Client: The target is an archaeal ribonucleoprotein: MEPSRKPLNMLARQLNSYISVMLKNGVEYKGTMIHCDSYMNVILDKASEHYNGELIANYGQILVRGNNILYIILDATRKK
The starting antibody Fv, with heavy (HC) and light (LC) chains each numbered sequentially, is: VH: QVQLQESGAEVMKPGASVKISCKATGYTFTDYFMEWMKQRPGGGLEYIGEINTDNGQPYYNEKFKGKATFTADTSSNTAYMQLSSLTSEDSAVYYCARNDQDNSYWGQGTTLTVSS VL: DIELTQSPATLSVTPGDSVSLSCRASQSLYDSLHWYQQKSHEPPRLLIKYASDLASGIPSRFSGSGSGTDFTLSINSVETEDFGMYFCGQSYIQPITFGGGTKLEIK

In silico complex, binder last:
């Protein structure tokens, strides 16, 4: 069961915040969102790739295409 | 149904300013960006920029910085674009649009004619 | 800014012909390329999203292919309502940009 997709403008308020992006293929990226547009393309800085909760790789900056996004978690930094 | 209704055609003199409106119905106005486009005679489309309708933050194509100013009124579900210091190069059809990864909705277009 | 180059500028065809329109990008878009149709005095209408995904309500005679820098819109058996302008547009990197268009006209 998929949670409701957050409104695009709510996402845009999280510029420079740490977010988690779940992709349709089950990959998750975590990082600081430094860019977002009307097509939900996001750029994550200091991004990490995760699968099944395990860290797979670290990146500098990545572009995550909005078409690949299943949902976004906006409160990712609160868990620590 | 999503509908974007733009204000009517405008005839303006050089040096004036104009404000074009785009009233949104059929969806939650603050959930989506609003884009603005220019189309000159001959058919070329240009992206002017977009506005976050929830917090009013704009993105402007560098080509249009200083020419266009975006605002949004959440009480009337209406986005606005002001064009300043008009010249004949500003004569065009202007569209508001709500485009995202899933859907594409466009206003009917506002024709602006700038002449002496 | 990403430049999109459409070719040909004009296609003159008879209804029933099949045609292909080209859009080339100045850098890789992956699949973030969309196709629009525009008839006289109307706003653009989305035909194909993300290179190959048919938009809602669009007839199956329209199809899109390609990725990266080379994209094609195909119309199988052109109908009279298909004449008009066709634009490609990219959503990969702001500012959003469009091709110059291809006019599809009756021969």
């Amino acid at each position: 069961m998929e949670p409701s997709r957050k409104p695009l403008n709510m996402l845009a308020r999280q510029l420079n915040s740490y977010i988690s992006v779940m992709l349709k293929n089950g990959v998750e990226y975590k990082g600081t969102m430094i860019h977002c547009d009307s097509y939900m393309n996001v750029i994550l800085d200091k991004a990490s790739e995760h699968y099944n909760g395990e860290l797979i790789a670290n990146y500098g900056q990545i572009l995550v295409r909005g078409n690949n996004i299943l949902y976004i978690i906006l409160d990712a930094t609160r868990k620590k | 149904q999503v509908q974007l209704q733009e204000s009517g055609a405008e005839v303006m003199k050089p040096g004036a300013s104009v404000k074009i409106s785009c009233k949104a119905t059929g969806y939650t106005f603050t959930d989506y960006f609003m884009e603005w486009m220019k189309q000159r005679p001959g058919g070329g489309l240009e992206y002017i920029g977009e506005i976050n309708t929830d917090n009013g933050q704009p993105y402007y194509n560098e080509k249009f910085k200083g020419k266009a100013t975006f605002t949004a009124d959440t009480s009337s579900n209406t986005a606005y674009m002001q064009l300043s210091s008009l010249t004949s190069e500003d004569s065009a059809v202007y569209y508001c649009a709500r485009n995202d990864q899933d859907n594409s909705y466009w206003g009917q277009g506002t024709t602006l004619t700038v002449s002496s | 800014d990403i430049e999109l180059t459409q070719s040909p500028a004009t296609l003159s065809v008879t209804p029933g012909d099949s045609v292909s329109l080209s859009c080339r990008a100045s850098q890789s878009l992956y699949d973030s390329l969309h196709w629009y149709q525009q008839k006289s005095h109307e706003p653009p209408r989305l035909l194909i999203k993300y290179a190959s995904d048919l938009a809602s309500g669009i007839p199956s005679r329209f199809s899109g292919s390609g990725s990266g820098t080379d994209f094609t819109l195909s119309i199988n058996s052109v109908e009279t309502e298909d004449f008009g302008m066709y634009f490609c547009g990219q959503s990969y990197i702001q500012p959003i940009t469009f091709g110059g268009g291809t006019k599809l006209e009756i021969k």

Consultant: Every structure and binding outcome here is computed, and none has been checked by experiment.

Client: Tell me if HC F33Y/LC Y50G compromises predicted binding.

Consultant: Yes, it is predicted to. The swaps add a hydroxyl in CDR-H1 and remove a ring from CDR-L2. Neither this variant nor the starting design docks convincingly, so contacts cannot explain the drop. The start remains the incumbent.

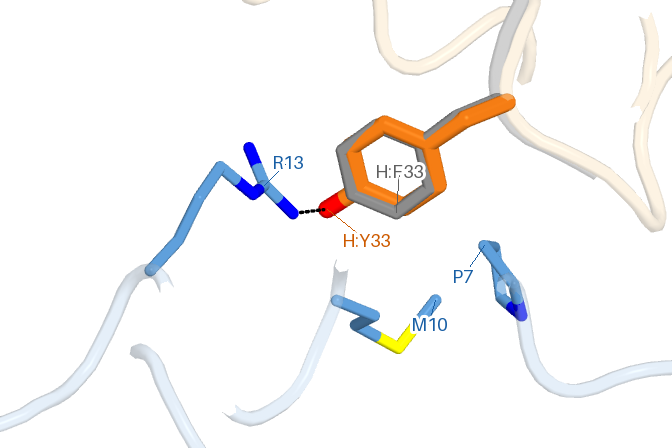
HC F33Y by target P7, M10 and R13, old binder overlaid on the new pose, with the old side chain gray, the new orange and target residues blue. In every panel, a dashed line is a polar contact in that particular model; only those that persist from model to model count as bonds in the text.

Client: Is the HC D102E/LC Y50F variant expected to bind worse than the incumbent?

Consultant: Yes, it is modelled as worse. Lengthening a CDR-H3 acid and removing a CDR-L2 hydroxyl are conservative changes, and the placement stays uncertain.

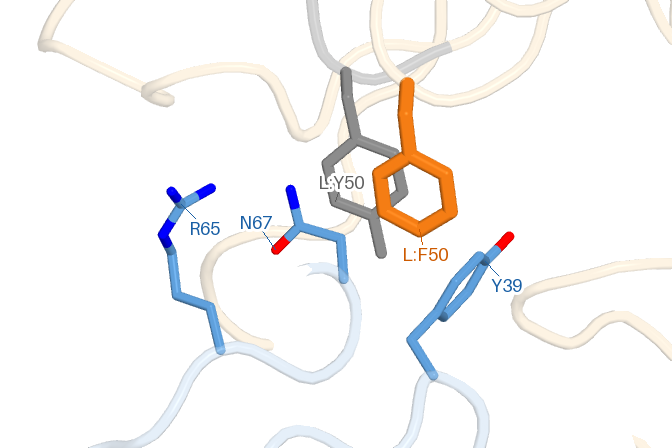
LC Y50F with target Y39, R65 and N67.

Client: Consider HC Y32L/D100K. Does it raise, lower or preserve predicted binding?

Consultant: It lowers it, in the prediction. CDR-H1 trades a ring for a branched side chain and a CDR-H3 charge reverses, with no dependable interface to show why that hurts.

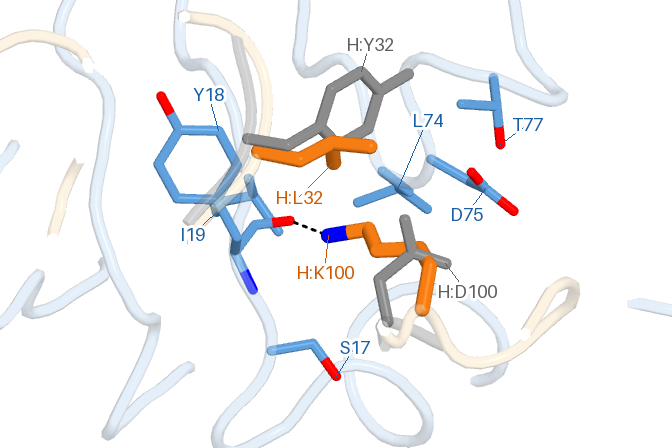
HC Y32L/D100K near target S17, Y18, I19 and D75, old binder overlaid on the new pose.

Client: Is HC Q101S a weaker or stronger partner in the models?

Consultant: Weaker, the models suggest. Serine keeps this CDR-H3 position polar but shortens its reach. The docking is too doubtful to identify a lost contact.

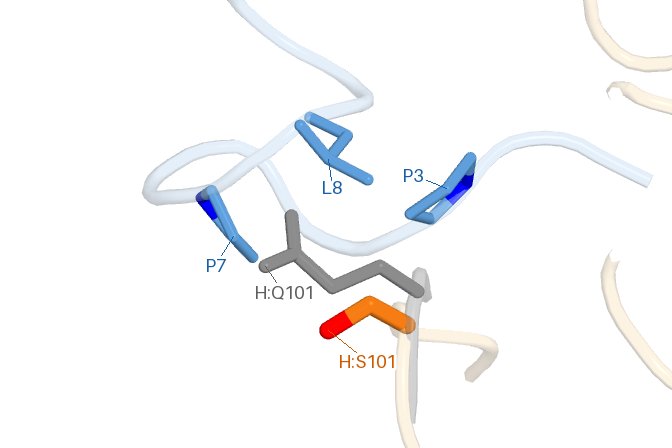
HC Q101S near target P3, P7 and L8, old binder overlaid on the new pose.

Client: Is predicted binding preserved, improved or reduced following LC S91R/Y92K?

Consultant: Predicted binding is reduced. Two long, positive side chains enter CDR-L3, and the antibody still finds no settled position.

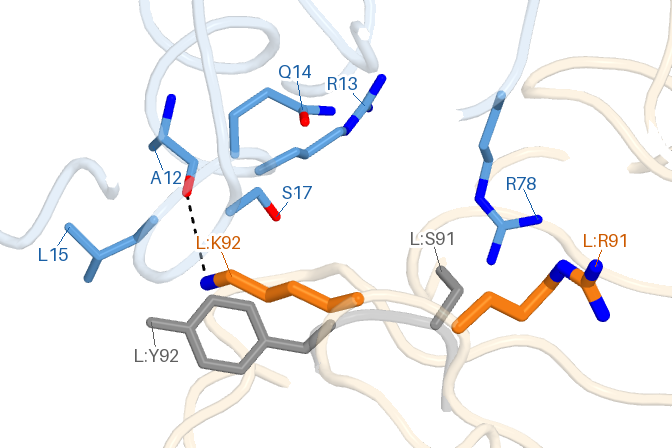
LC S91R/Y92K near target R13, Q14, L15 and R78, old binder overlaid on the new pose.

Client: Tell me whether HC Y32K/LC S32F affects modelled binding.

Consultant: It seems to: modelled binding weakens. CDR-H1 exchanges a ring for a charge while CDR-L1 gains a ring. There are no trustworthy contacts to compare.

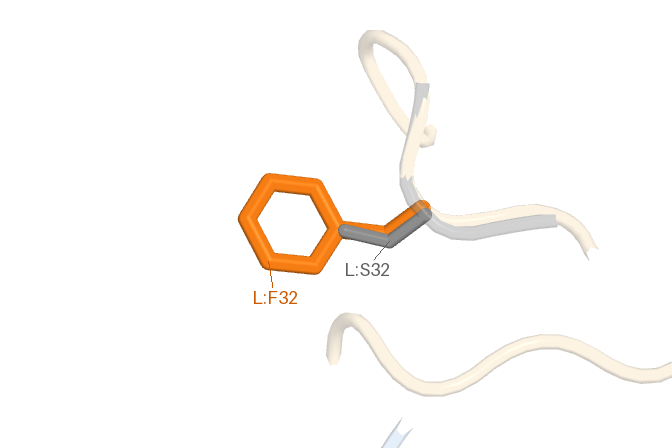
LC S32F, old binder overlaid on the new pose, with no target residue close enough to draw.

Client: Does HC N52H/LC S91R compromise predicted binding?

Consultant: Yes, the prediction worsens. CDR-H2 gains an imidazole and CDR-L3 an arginine. Both variants carrying LC S91R fare worse, but each has a second swap and an uncertain pose, so the blame is unclear.

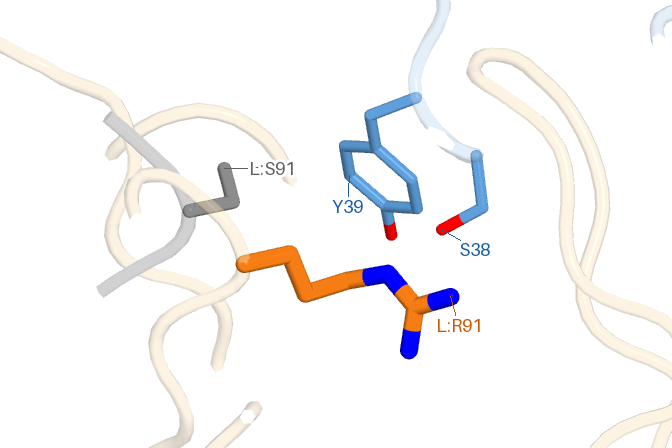
LC S91R with target S38 and Y39.

Client: Is LC Y50A predicted to bind worse than the incumbent?

Consultant: Yes, it is computed to be worse. As a lone swap, it suggests this CDR-L2 tyrosine is useful, though no reliable pose shows how. The starting design still stands.

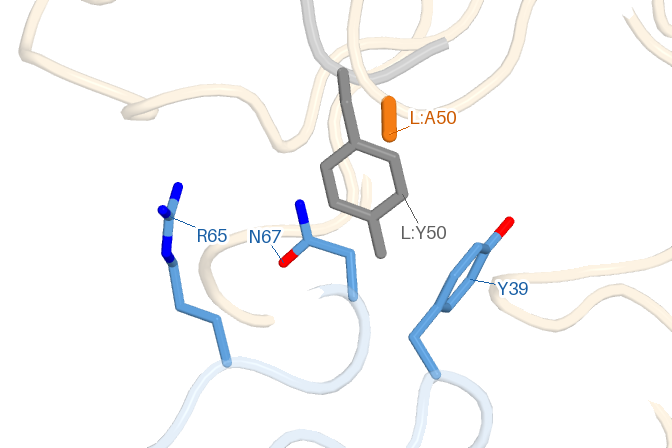
LC Y50A with target Y39, R65 and N67.

Client: Consider HC D31W/D54E. Does predicted binding rise, fall or hold?

Consultant: It is predicted to rise greatly, and a credible pose appears. In CDR-H1, HC W31 rests against target P7 and forms a backbone-to-backbone hydrogen bond with target L8. In CDR-H2, HC E54 lies against target N9 and makes a salt bridge with target R13.

Tryptophan offers a broad face for a proline ring, and glutamate reaches farther than aspartate toward an arginine. Either could be anchoring the pose, since they arrive together. This becomes the incumbent.

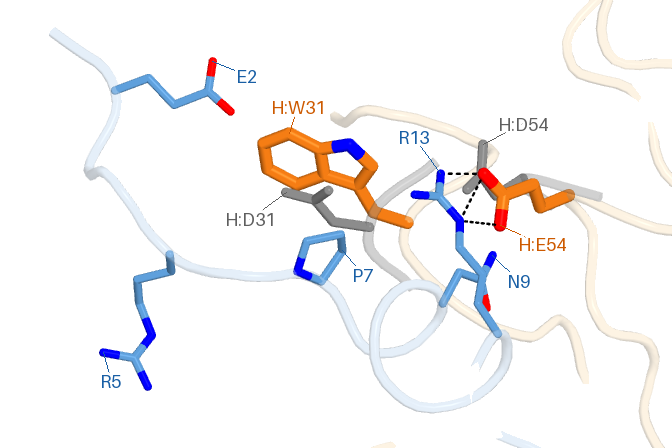
HC D31W/D54E with target P7, N9 and R13.

Client: Is HC N52D/LC Y92F expected to be a weaker or stronger partner?

Consultant: Far weaker, by the prediction, and the pose becomes unreliable. In the incumbent, HC N52 hydrogen-bonds to target N9, while LC Y92 lies against target L63 and R65. Aspartate replaces a hydrogen-bond donor with a charge close in sequence to HC E54, and phenylalanine lacks the hydroxyl. Either might unsettle the fit.

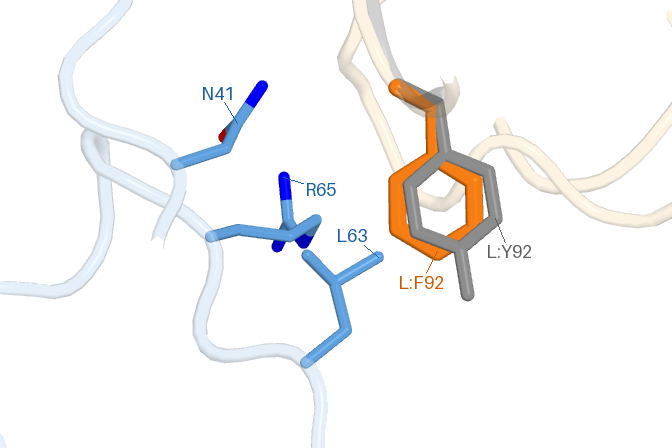
LC Y92F overlaid on the incumbent's pose, with target N41, L63 and R65.

Client: Is modelled binding preserved, improved or reduced following LC Y30P/D31R?

Consultant: Modelled binding is sharply reduced, and no convincing pose remains. Both CDR-L1 residues engage target R65 in the incumbent, LC Y30 by packing and LC D31 by a salt bridge. Proline removes the aromatic ring and constrains the loop, while arginine would set like charges face to face. Both plausibly contribute.

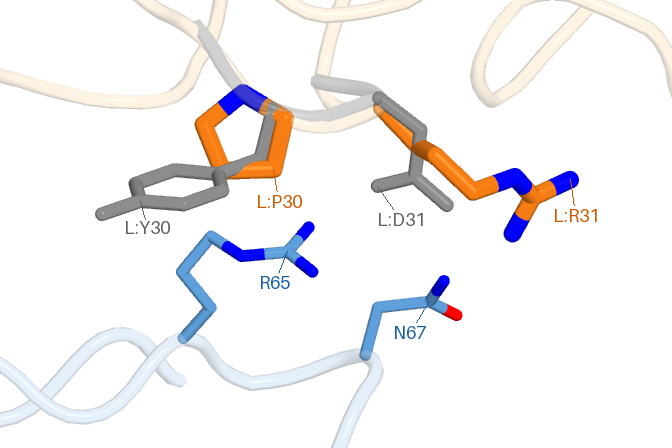
LC Y30P/D31R overlaid on the incumbent's pose, with target R65 and N67.

Client: Tell me whether LC S32D affects predicted binding.

Consultant: It seems to: predicted binding improves. This CDR-L1 serine hydrogen-bonds to target R65, and aspartate turns that into a salt bridge. HC N99 also gains a backbone hydrogen bond to target S38. The swap acts alone, so it earns the credit, probably because arginine's broad charged tip can engage another acid alongside LC D31. It is carried into the new incumbent.

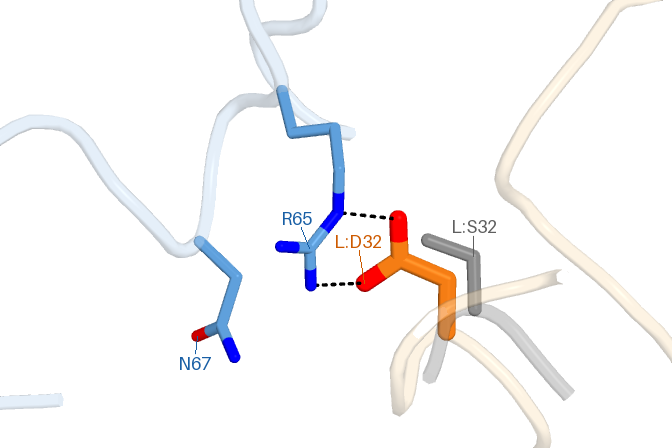
LC S32D with target R65 and N67.

Client: Tell me if HC N99T/D100F compromises modelled binding.

Consultant: Yes, modelled binding suffers. In CDR-H3, HC T99 keeps the asparagine's packing on target Y39 but loses the backbone hydrogen bond to target S38. HC D100 only grazes target S38 and Y39, whereas phenylalanine presses against target L8 and M40.

Next door, HC Q101 gains a backbone bond with target S38 but loses its packing on target Y39 and its hydrogen bond to the target G66 backbone. The loop seems to rearrange at a cost the new hydrophobic contacts do not repay.

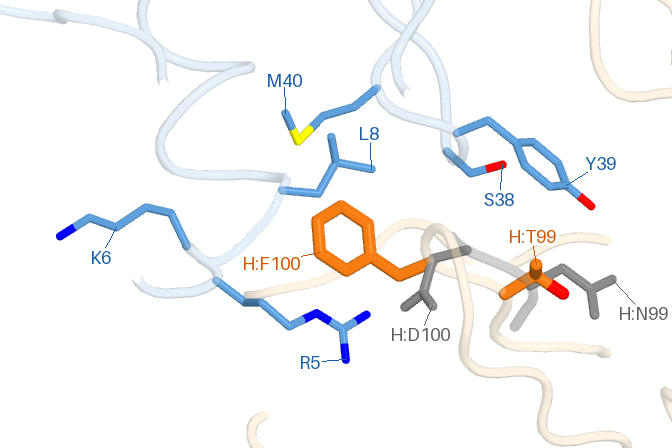
HC N99T/D100F with target L8, S38, Y39 and M40.

Client: Is LC S91G/Y92L predicted to bind worse than the incumbent?

Consultant: Yes, far worse in the prediction, with the docking now doubtful. The incumbent's LC S91 sits against target Y39 and makes a backbone hydrogen bond to target N41. Glycine may loosen that arrangement, while leucine lacks the flat ring that LC Y92 lays on target L63 and R65. Every variant replacing this tyrosine fares worse, though always with another swap.

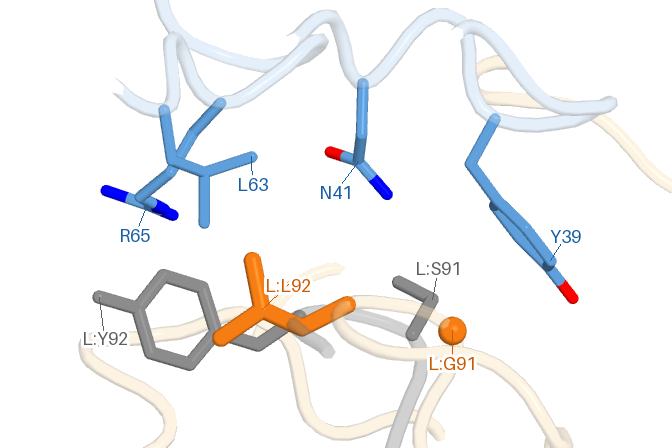
LC S91G/Y92L with target Y39, N41, L63 and R65.

Client: Consider HC E54Q/LC I93W. Does it raise, lower or preserve computed binding?

Consultant: It lowers computed binding substantially. HC Q54 still touches target R13, but the salt bridge and the packing on target N9 are gone. In CDR-L3, tryptophan packs against target L63, which isoleucine scarcely reaches. HC N99 also loses its bond to target S38. Glutamine is about glutamate's size, so the missing charge is a likely cause, although the bulky tryptophan may share the blame.

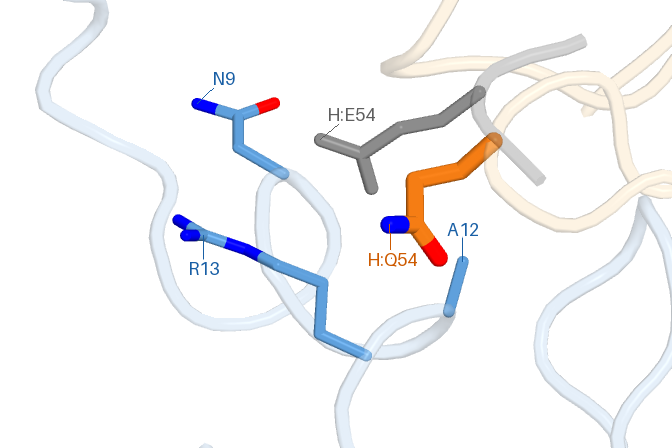
HC E54Q with target N9, A12 and R13.

Client: Is LC L29I a weaker or stronger partner in the models?

Consultant: Apparently neither; the prediction is about level. This CDR-L1 leucine only brushes target R65, and isoleucine makes no consistent contact. A similar hydrophobe at the interface's edge probably changes little. The incumbent keeps leucine.

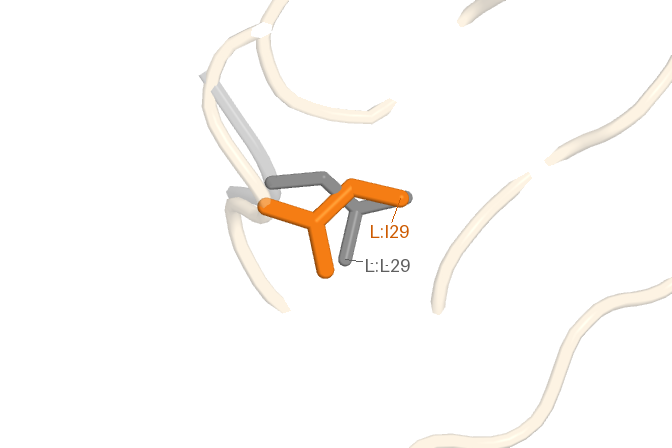
LC L29I, with no target residue close enough to draw.

Client: Is predicted binding preserved, improved or reduced following HC N52Q/Q101M?

Consultant: Predicted binding is improved. HC Q101 packs on target Y39 and M40 and hydrogen-bonds to target R5 and the G66 backbone. Methionine gives up those bonds but nestles against target Y39, M40, G66 and N67.

HC Q52 drops the asparagine's hydrogen bond to target N9 and only skims target A12 and C36. HC E54 now hydrogen-bonds to target N9, while HC T30 and F33 lose their contacts with it. A flexible nonpolar side chain fitting beside target Y39 and M40 may outweigh the losses, but neither swap is isolated. Both are kept.

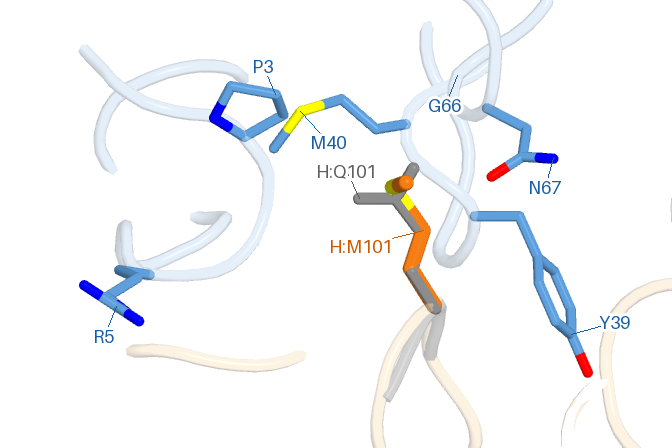
HC Q101M with target R5, Y39, M40, G66 and N67.

Client: Which design is best overall?

Consultant: That last variant, carrying HC D31W/N52Q/D54E/Q101M and LC S32D. It has a confidently modelled interface and is predicted to bind far better than the start: VH: QVQLQESGAEVMKPGASVKISCKATGYTFTWYFMEWMKQRPGGGLEYIGEIQTENGQPYYNEKFKGKATFTADTSSNTAYMQLSSLTSEDSAVYYCARNDMDNSYWGQGTTLTVSS VL: DIELTQSPATLSVTPGDSVSLSCRASQSLYDDLHWYQQKSHEPPRLLIKYASDLASGIPSRFSGSGSGTDFTLSINSVETEDFGMYFCGQSYIQPITFGGGTKLEIK

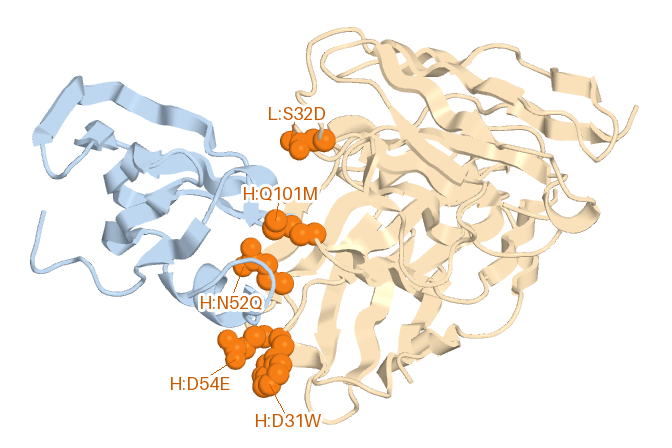
The final complex, target pale blue and binder pale orange, with side chains that differ from the start as orange spheres.

Client: What does this target want from a binder?

Consultant: The predictions favor acids facing its arginines: HC E54 at target R13, and LC D31 and D32 at target R65, with LC Y30 and Y92 packing alongside. LC S32D is the one gain traced to a single swap.

They also favor aromatics along the stretch from target P7 to A12, supplied by HC W31, Y32 and F33. Target Y39 is surrounded by HC M101 and LC H34, S91 and I96, while LC Y50 rests on target N67. Target S38 takes polar partners, with hydrogen bonds from HC E35, E50 and N99.

They disfavor neutralizing or reversing the acids facing those arginines, replacing the tyrosines at target R65, and adding bulk at the expense of existing hydrogen bonds, although those warnings rest on paired swaps. More contact alone does not ensure better predicted binding.